# A nanobody against the glycine cleavage system H protein

The starting design was a 118-residue nanobody modelled against the glycine cleavage system H protein of Treponema denticola, with all three CDRs resting on a set of strands and their neighbouring loops.

Target sequence: MEIKEDVKYLESHEWFKKEGNIGIIGISDYAQSEMGDVVFIELPEVGDEVTADKACATVESVKAVFEIISPMTGKVVEINEELLDAPEKINEDAFGSWFFKVELKGESSKLMDAGKYKGLCK

Starting nanobody: QVQLVESGGGLVQPGGSLRLSCAASGFTIRLGIMIWVRQAPGKGPEWIAYIRRREVEHRDDSTKGRFTISRDNAKNTLYLQMTSLKPEDTALYYCARLRFFDLEILYRGPGTQVTVSS

Backbone model:
């Protein structure tokens, strides 16, 4: 199980990376391992608004359906279209399989660093 | 916990109208595929229509133009507006959330009975 030190996390296992005024979201390596084989992802569209701590996307695995919680508020500026065709890449490299990017207006106050997040992984 | 609760059914005269509601909790209705299905006694389920994001697909030719699916994302509620009701529309009506991957029913409610009779 990999835990990246240079991103922040939500309790619901989304990771958040800030690059300038752009926020990036994906799910942690722990989350993909708990989900099982990912078969589908529904992403927002470019131009959509997302709100910190609100559901913003859906991931489906062979076992269940998961809502993805946004770590940030702002306007979606880019989506990872590779995941629409090959969602199993999330299982292969969770941190490399970013979901979408946002022009930031705000961040969740619930974001935690890797040290605190590690305590939530079993 | 996911819960879907339908309401608005009842006894109605032929030619009448009803509006069915489906209140959802435990998931965000905007992020899913939502469907209305009906099932009359002794018959298989009939898919009426489903809605995802900004798209509606009507699946049942016999209700097209008479039944309209919609949702209110702020209330997390799905609707079926029914007009020009006929005796053959008598059935149990339920809402469901489908999986995007294969359109299988993930969650469904217990349904609300619609009876169209003189």
């Amino acid at each position: 199980m990999e835990i990246k030190e240079d991103v922040k996390y939500l309790e619901s296992h989304e990771w958040f990376k800030k690059e300038g005024n752009i926020g990036i979201i994906g799910i942690s390596d722990y989350a993909q391992s708990e989900m099982g084989d990912v078969v589908f992802i529904e992403l927002p569209e470019v131009g959509d608004e997302v709100t910190a701590d609100k559901a913003c996307a859906t991931v489906e695995s062979v076992k269940a359906v998961f809502e993805i919680i946004s770590p940030m508020t702002g306007k979606v500026v880019e989506i990872n279209e590779e995941l629409l065709d090959a969602p199993e890449k999330i299982n292969e490299d969770a941190f490399g399989s970013w979901f979408f990017k946002v022009e930031l207006k705000g961040e969740s106050s619930k974001l935690m660093d890797a040290g605190k997040y590690k305590g939530l992984c079993k | 916990q996911v819960q879907l609760v339908e309401s608005g059914g009842g006894l109605v005269q032929p030619g009448g109208s009803l509006r069915l509601s489906c209140a959802a909790s435990g998931f965000t209705i905007r992020l899913g595929i939502m469907i209305w299905v009906r099932q009359a006694p002794g018959k298989g389920p009939e898919w009426i229509a489903y809605i995802r994001r900004r798209e509606v697909e009507h699946r049942d030719d016999s209700t097209k133009g008479r039944f309209t699916i919609s949702r209110d994302n702020a209330k997390n509620t799905l609707y079926l507006q029914m007009t020009s009701l006929k005796p053959e529309d008598t059935a149990l009506y339920y809402c469901a959330r489908l999986r995007f991957f294969d359109l299988e029913i993930l969650y469904r409610g217990p349904g609300t009975q619609v009876t169209v009779s003189s």

The structures and binding effects described here may be plausible, but all were computed and none measured. Numbering runs sequentially along each chain, with no antibody scheme, and target residues are always marked as such.

In CDR1, T28 hydrogen-bonded to target E67, R30 bonded to the backbone of target A55, and L31 lay against target A55 and C56. CDR2 faced an acidic patch, where R52 formed a salt bridge with target E42, and R53 with target E42 and D48. In CDR3, R99 and L106 leaned on target V65, while F100 and F101 covered target F40 and V39, respectively, and both made backbone hydrogen bonds to target E60.

## The three CDRs across the strands

With L31M+R53H+L98K, predicted binding deteriorated sharply versus the starting design. The nanobody could no longer be placed with confidence. Histidine is shorter than arginine and mostly neutral, so it probably could not keep the salt bridges to target E42 and D48. Methionine also changed the shape offered to target A55 and C56, and lysine added a charge in CDR3, leaving the cause unresolved.

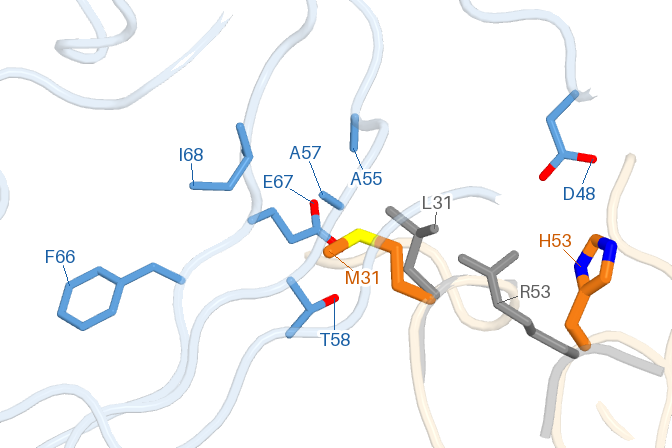
L31M and R53H laid onto the earlier design's pose near target D48, A55 and T58, with old side chains gray, new ones orange and target residues blue. The close-ups each come from a single predicted structure, whose polar contacts are dashed; the text goes by what most predictions agree on, which may be fewer bonds.

Much weaker binding was computed for F27R+L106F, again without a reliable pose. F27 in CDR1 had only grazed target E67, while L106 in CDR3 had rested on target V65. Removing an aromatic residue may have unsettled CDR1, or the new ring may have fitted poorly against the valine.

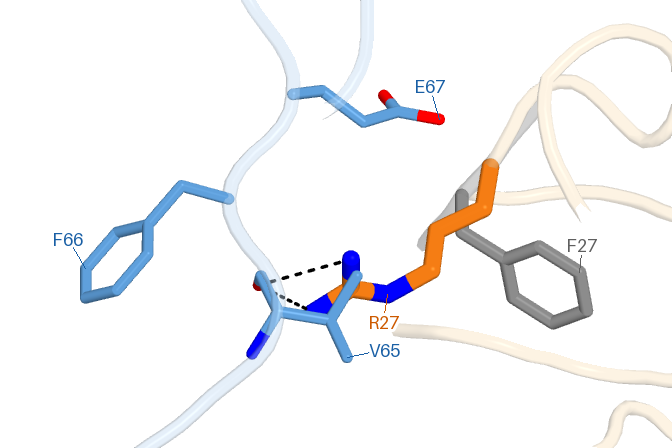
F27R beside target V65, F66 and E67.

Introduced into the starting design, R52Y+R99F+F100A was a predicted improvement and became the running best. Y52 exchanged the salt bridge to target E42 for a hydrogen bond and packing. In CDR3, the aromatic ring effectively moved back one position: F99 spread over target E60, A64 and V65, where arginine had packed only on the valine. A100 gave up the old ring's packing on target E42, T58 and E60, but still touched target F40 and kept its backbone bond to target E60. The ring may be better placed at 99, though no substitution here can take the credit alone.

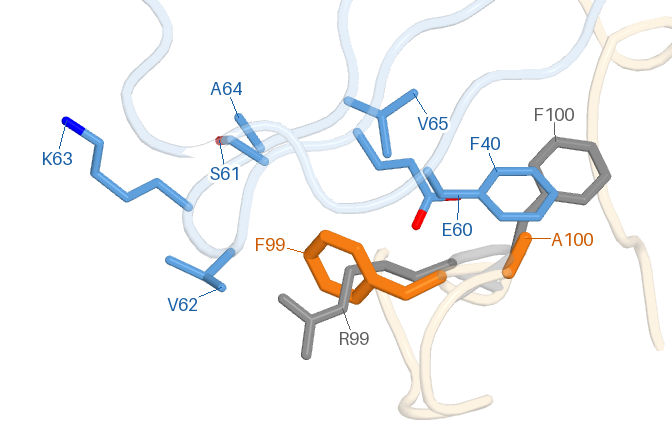
F100A and R99F with target F40, E60, A64 and V65.

There was reason to expect that L31V+R54K made binding much weaker than in the new running best. No dependable pose emerged. L31 had packed against target A55, C56 and T58, and valine has less reach, while R54 in CDR2 had no steady partner. Those contacts hardly explain so large a loss from conservative changes.

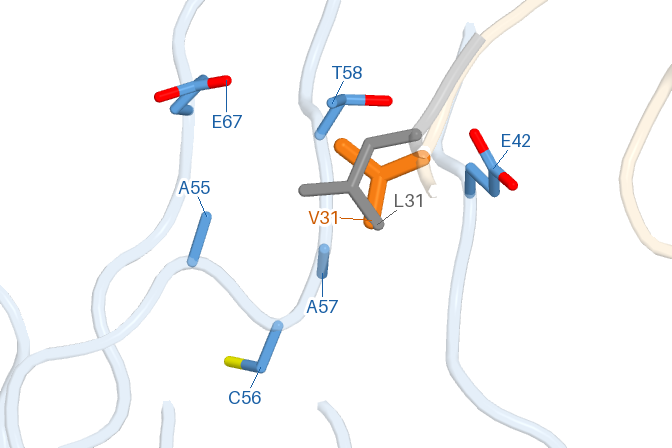
L31V among target A55, C56, T58 and E67.

## CDR3 around target F40 and E60

The Y52F+R97E+A100E variant was predicted to be a far worse binder than the running best, and its position on the target was uncertain. It removed the tyrosine hydroxyl, the likely hydrogen-bond donor to target E42. It also put glutamates at 97, previously just touching target T58 and V65, and at 100, beside target F40 and E60. Repulsion from this acidic surface is a reasonable inference.

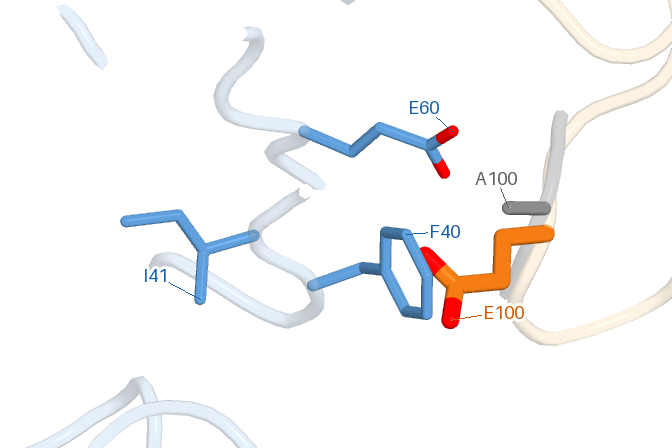
A100E laid onto the earlier design's pose, with target F40, I41 and E60.

Upon F99A+F101P, the complex was predicted to form far less readily, with no settled arrangement. Alanine could not be expected to cover target E60, A64 and V65 as F99 had. Proline removed the aromatic ring lying on target V39 and, lacking an amide hydrogen, probably also broke the backbone bond to target E60.

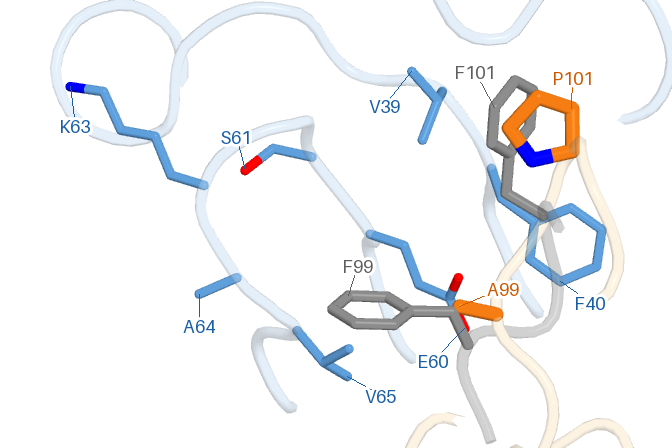
F99A and F101P with target V39, F40, E60 and V65.

With R30L+F99I, modelled binding fell far below the running best, and no trustworthy pose remained. Leucine has no side-chain donor to replace the bond from R30 to the backbone of target A55. Isoleucine kept position 99 hydrophobic, but its branched shape may be a poor stand-in for a broad, flat ring.

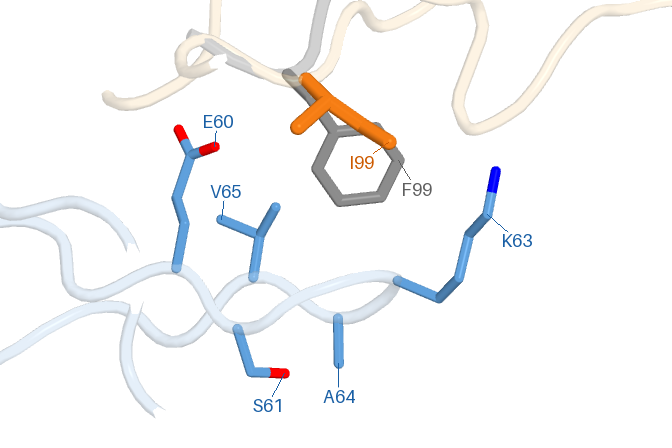
F99I facing target E60, K63, A64 and V65.

The computation gave much weaker binding for L98I+A100R, although this variant stayed in place. I98 brushed target E60, where leucine had made no steady contact, and R100 retained alanine's contacts with target F40 and E60 without gaining a salt bridge. In CDR1, L31 picked up target A57 and R30 lost its bond to target A55. Accommodating a long, charged side chain may have been costly, but these modest shifts do not account for the size of the drop.

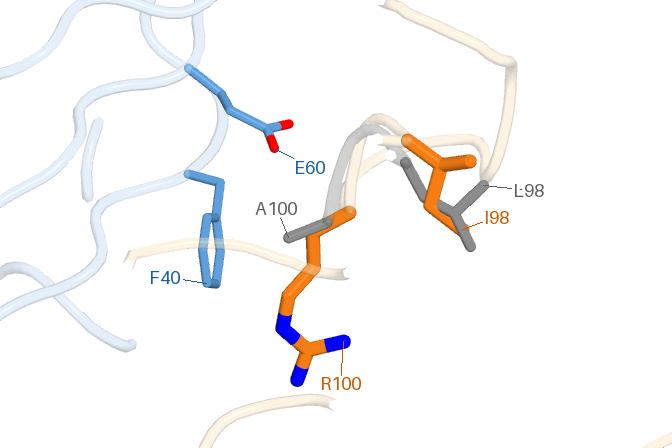
A100R and L98I near target F40 and E60.

## CDR1 beside target A55 and E67

Introduced into the running best, F27L+L31V improved predicted binding, and both substitutions were carried forward. L27, like the phenylalanine, only skimmed target E67. V31 kept the packing on target A55, C56 and T58 and added target E67. Nearby, T28 settled against target A55, the G32 backbone bonded to target E42, and R53 met target P44. In exchange, Y52 lost its hydrogen bond to target E42, and R53 lost its bond to the backbone of target L43 and a salt bridge to target E45.

The smaller residues may have let CDR1 seat more closely. Since L31V had fared badly alongside R54K, its effect seemed to depend on the surrounding sequence.

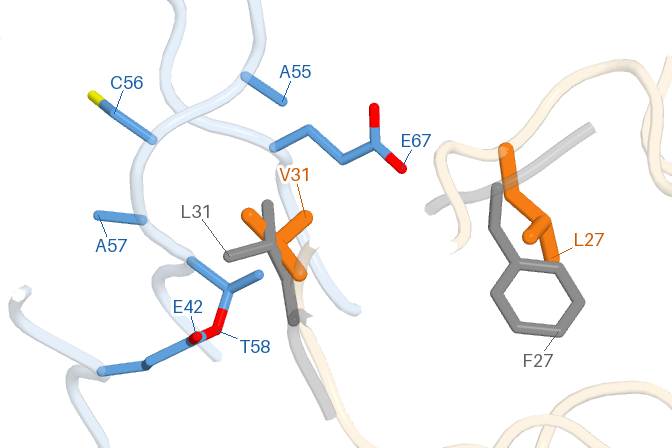
L31V and F27L with target A55, C56, T58 and E67.

## The CDR3 aromatics and the CDR2 flank

H58F+F101Y was expected to make binding weaker. Position 58 in CDR2 had no steady target contact before or after. Y101 kept its hold on target V39 and E60 and added packing on target F40, but F99 lost a contact it had acquired with target V62. R53 regained the backbone of target L43 while losing target P44 and the salt bridge to target D48. The losses may have outweighed the gains.

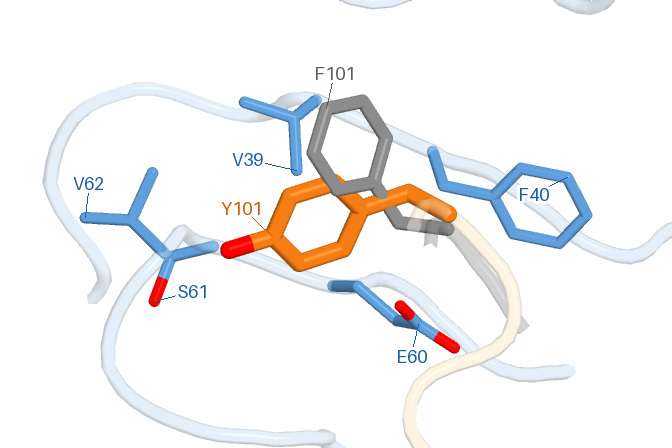
F101Y beside target V39, F40, E60 and V62.

The R54H+F99R variant was modelled as a far worse binder than the running best and could not be positioned reliably. By this stage, R54 formed salt bridges with target E45 and D48, and F99 lay across target E60 and V62 through V65. Histidine probably weakened the charge pairing, while arginine at 99 had offered much narrower packing in the starting design.

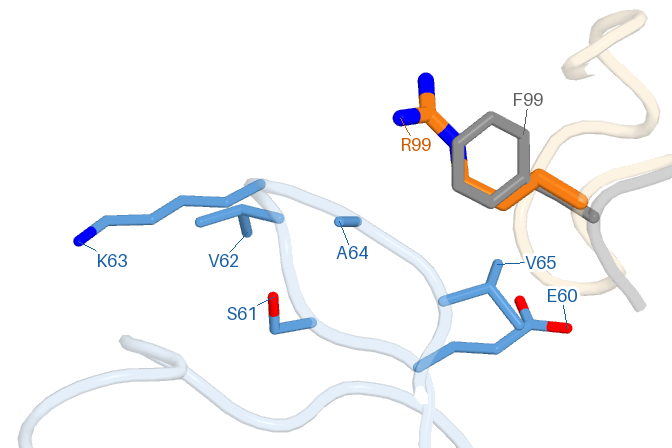
F99R against the target stretch from E60 to V65.

Upon F101Y+L106D, the modelled complex formed much less readily. Y101 preserved the contacts with target V39 and E60, but D106 scarcely reached target V65, which leucine had packed against, and F99 slipped off target V62. A short carboxylate is a poor partner for valine, making L106D the likelier cause, though it was not tested alone.

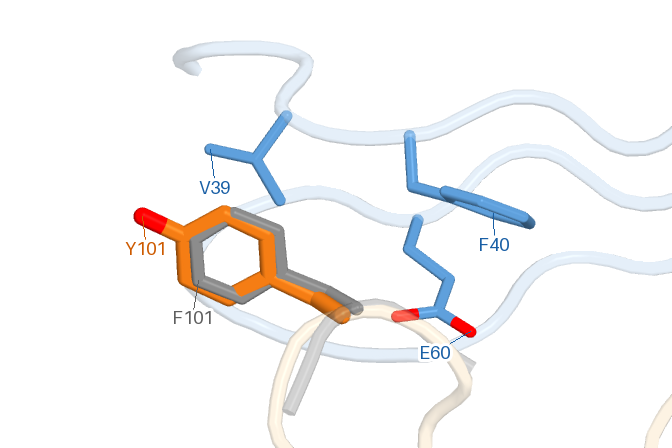
F101Y with target V39, F40 and E60.

With R54K+E57V+F101Y, predicted binding held about steady, and the running best was kept. K54 maintained the salt bridges to target E45 and D48, and position 57 in CDR2 remained without a steady contact. Y101 added target F40, while F99 again lost target V62. Tyrosine could therefore be tolerated at 101, perhaps with compensation from the other substitutions, but no variant carrying it had come out ahead.

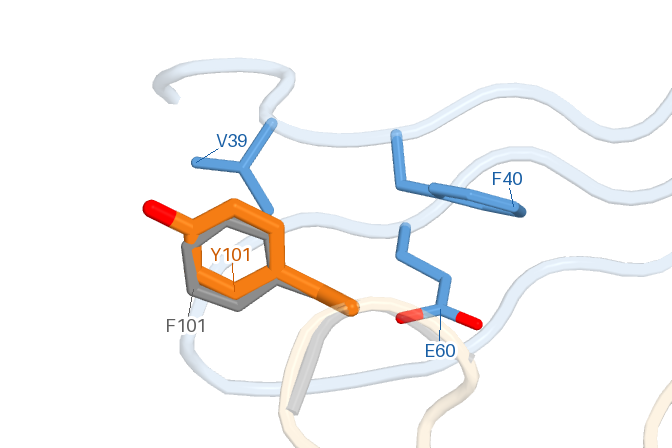
F101Y alongside target V39, F40 and E60.

Far weaker binding was computed for F99K+A100R, with no convincing pose. Lysine replaced the ring spanning target E60 and V62 through V65, and arginine replaced the small residue at target F40. The target's acidity might seem to invite positive charges, but this part of CDR3 appeared to depend more on shape and backbone hydrogen bonds.

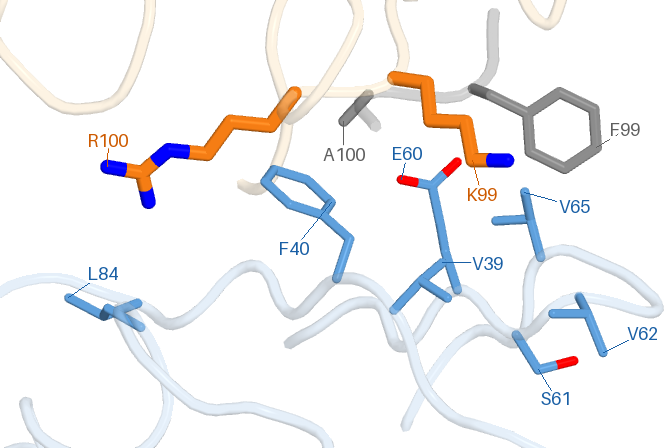
F99K and A100R near target F40, E60, V62 and V65.

## CDR1 and the acidic patch opposite CDR2

Introduced into the running best, G32R+R54Y was a severe setback for predicted binding and left the pose undefined. G32 had bonded to target E42 through its backbone, a close approach that a large side chain could obstruct. Tyrosine at 54 also lacked the charge that had paired with target E45 and D48. Either change could have been responsible.

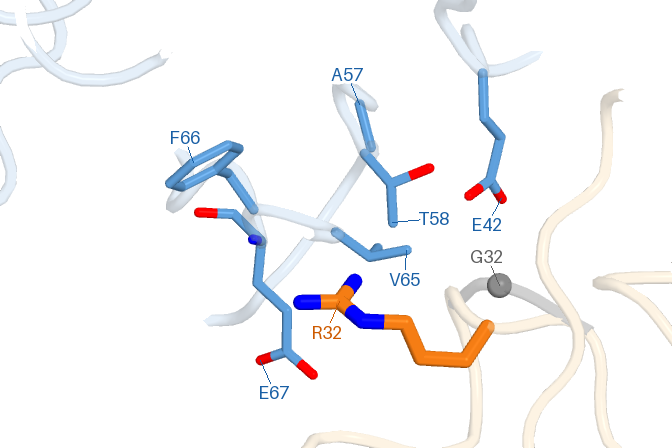
G32R laid onto the earlier design's pose, with target E42, T58, V65 and E67.

There was reason to expect stronger binding from R30G+R54K, which became the running best. G30 gave up the hydrogen bond to the backbone of target A55, K54 kept the salt bridges to target E45 and D48, and F99 lost target V62. The contacts do not explain the gain. Glycine may have eased the CDR1 backbone, but neither substitution was isolated.

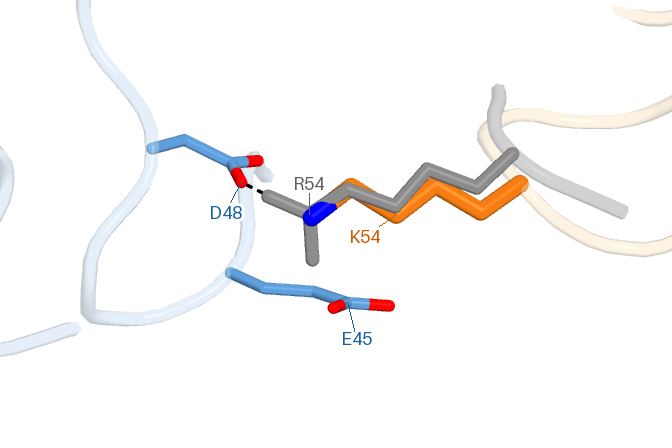
R54K facing target E45 and D48.

The V31L+K54S+F101L variant was predicted to bind far worse than the running best, and no confident placement was found. Serine removed the charge facing target E45 and D48, and leucine at 101 replaced a ring that now covered target V39, F40 and V62. Leucine at 31 had been accommodated earlier, but may no longer have fitted where valine met target A55, C56, T58 and E67.

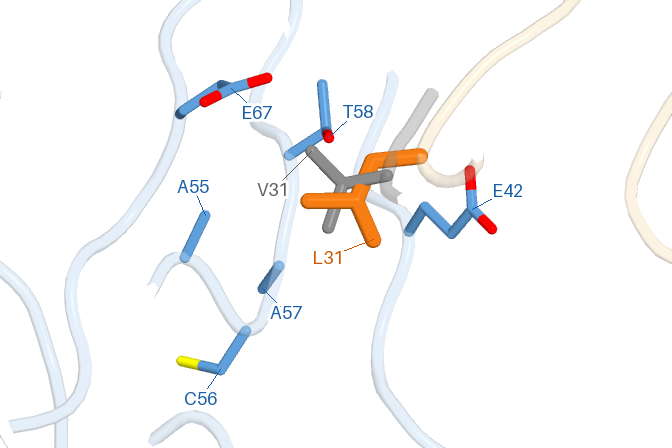
V31L among target A55, C56, T58 and E67.

## The interface as a whole

The best design overall carried F27L+R30G+L31V+R52Y+R54K+R99F+F100A. It was predicted to bind far better than the start, with a confidently modelled interface.

Final nanobody: QVQLVESGGGLVQPGGSLRLSCAASGLTIGVGIMIWVRQAPGKGPEWIAYIYRKEVEHRDDSTKGRFTISRDNAKNTLYLQMTSLKPEDTALYYCARLFAFDLEILYRGPGTQVTVSS

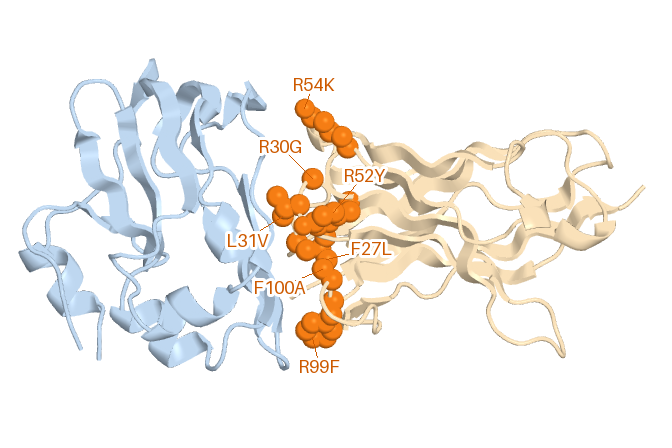
The whole final complex, with the target pale blue, the nanobody pale orange and side chains that differ from the start as orange spheres.

Because substitutions always came in groups, preferences at single positions remain inferences. In CDR1, the predictions favored compact residues: T28 hydrogen-bonding to target E67, V31 packing around target C56 and T58 in the company of L27, and G32 offering its backbone to target E42. Arginine at 30 was dispensable.

In CDR2, they favored Y52 against target F40 and E42, with positive charge at 53 and 54 to meet target E42, E45 and D48. Either lysine or arginine made the salt bridges at 54. E55 remained close to target E45, a possible repulsion that went untested.

In CDR3, they favored R97 paired with target E67, aromatic rings at 99 and 101 around a small A100, and leucine at 106 against target V65, with the backbone at 100 and 101 free to bond to target E60. They argued against charged residues at 99, 100 or 106, proline at 101, bulk at 32, and loss of the positive charges at 53 and 54 facing the acidic patch.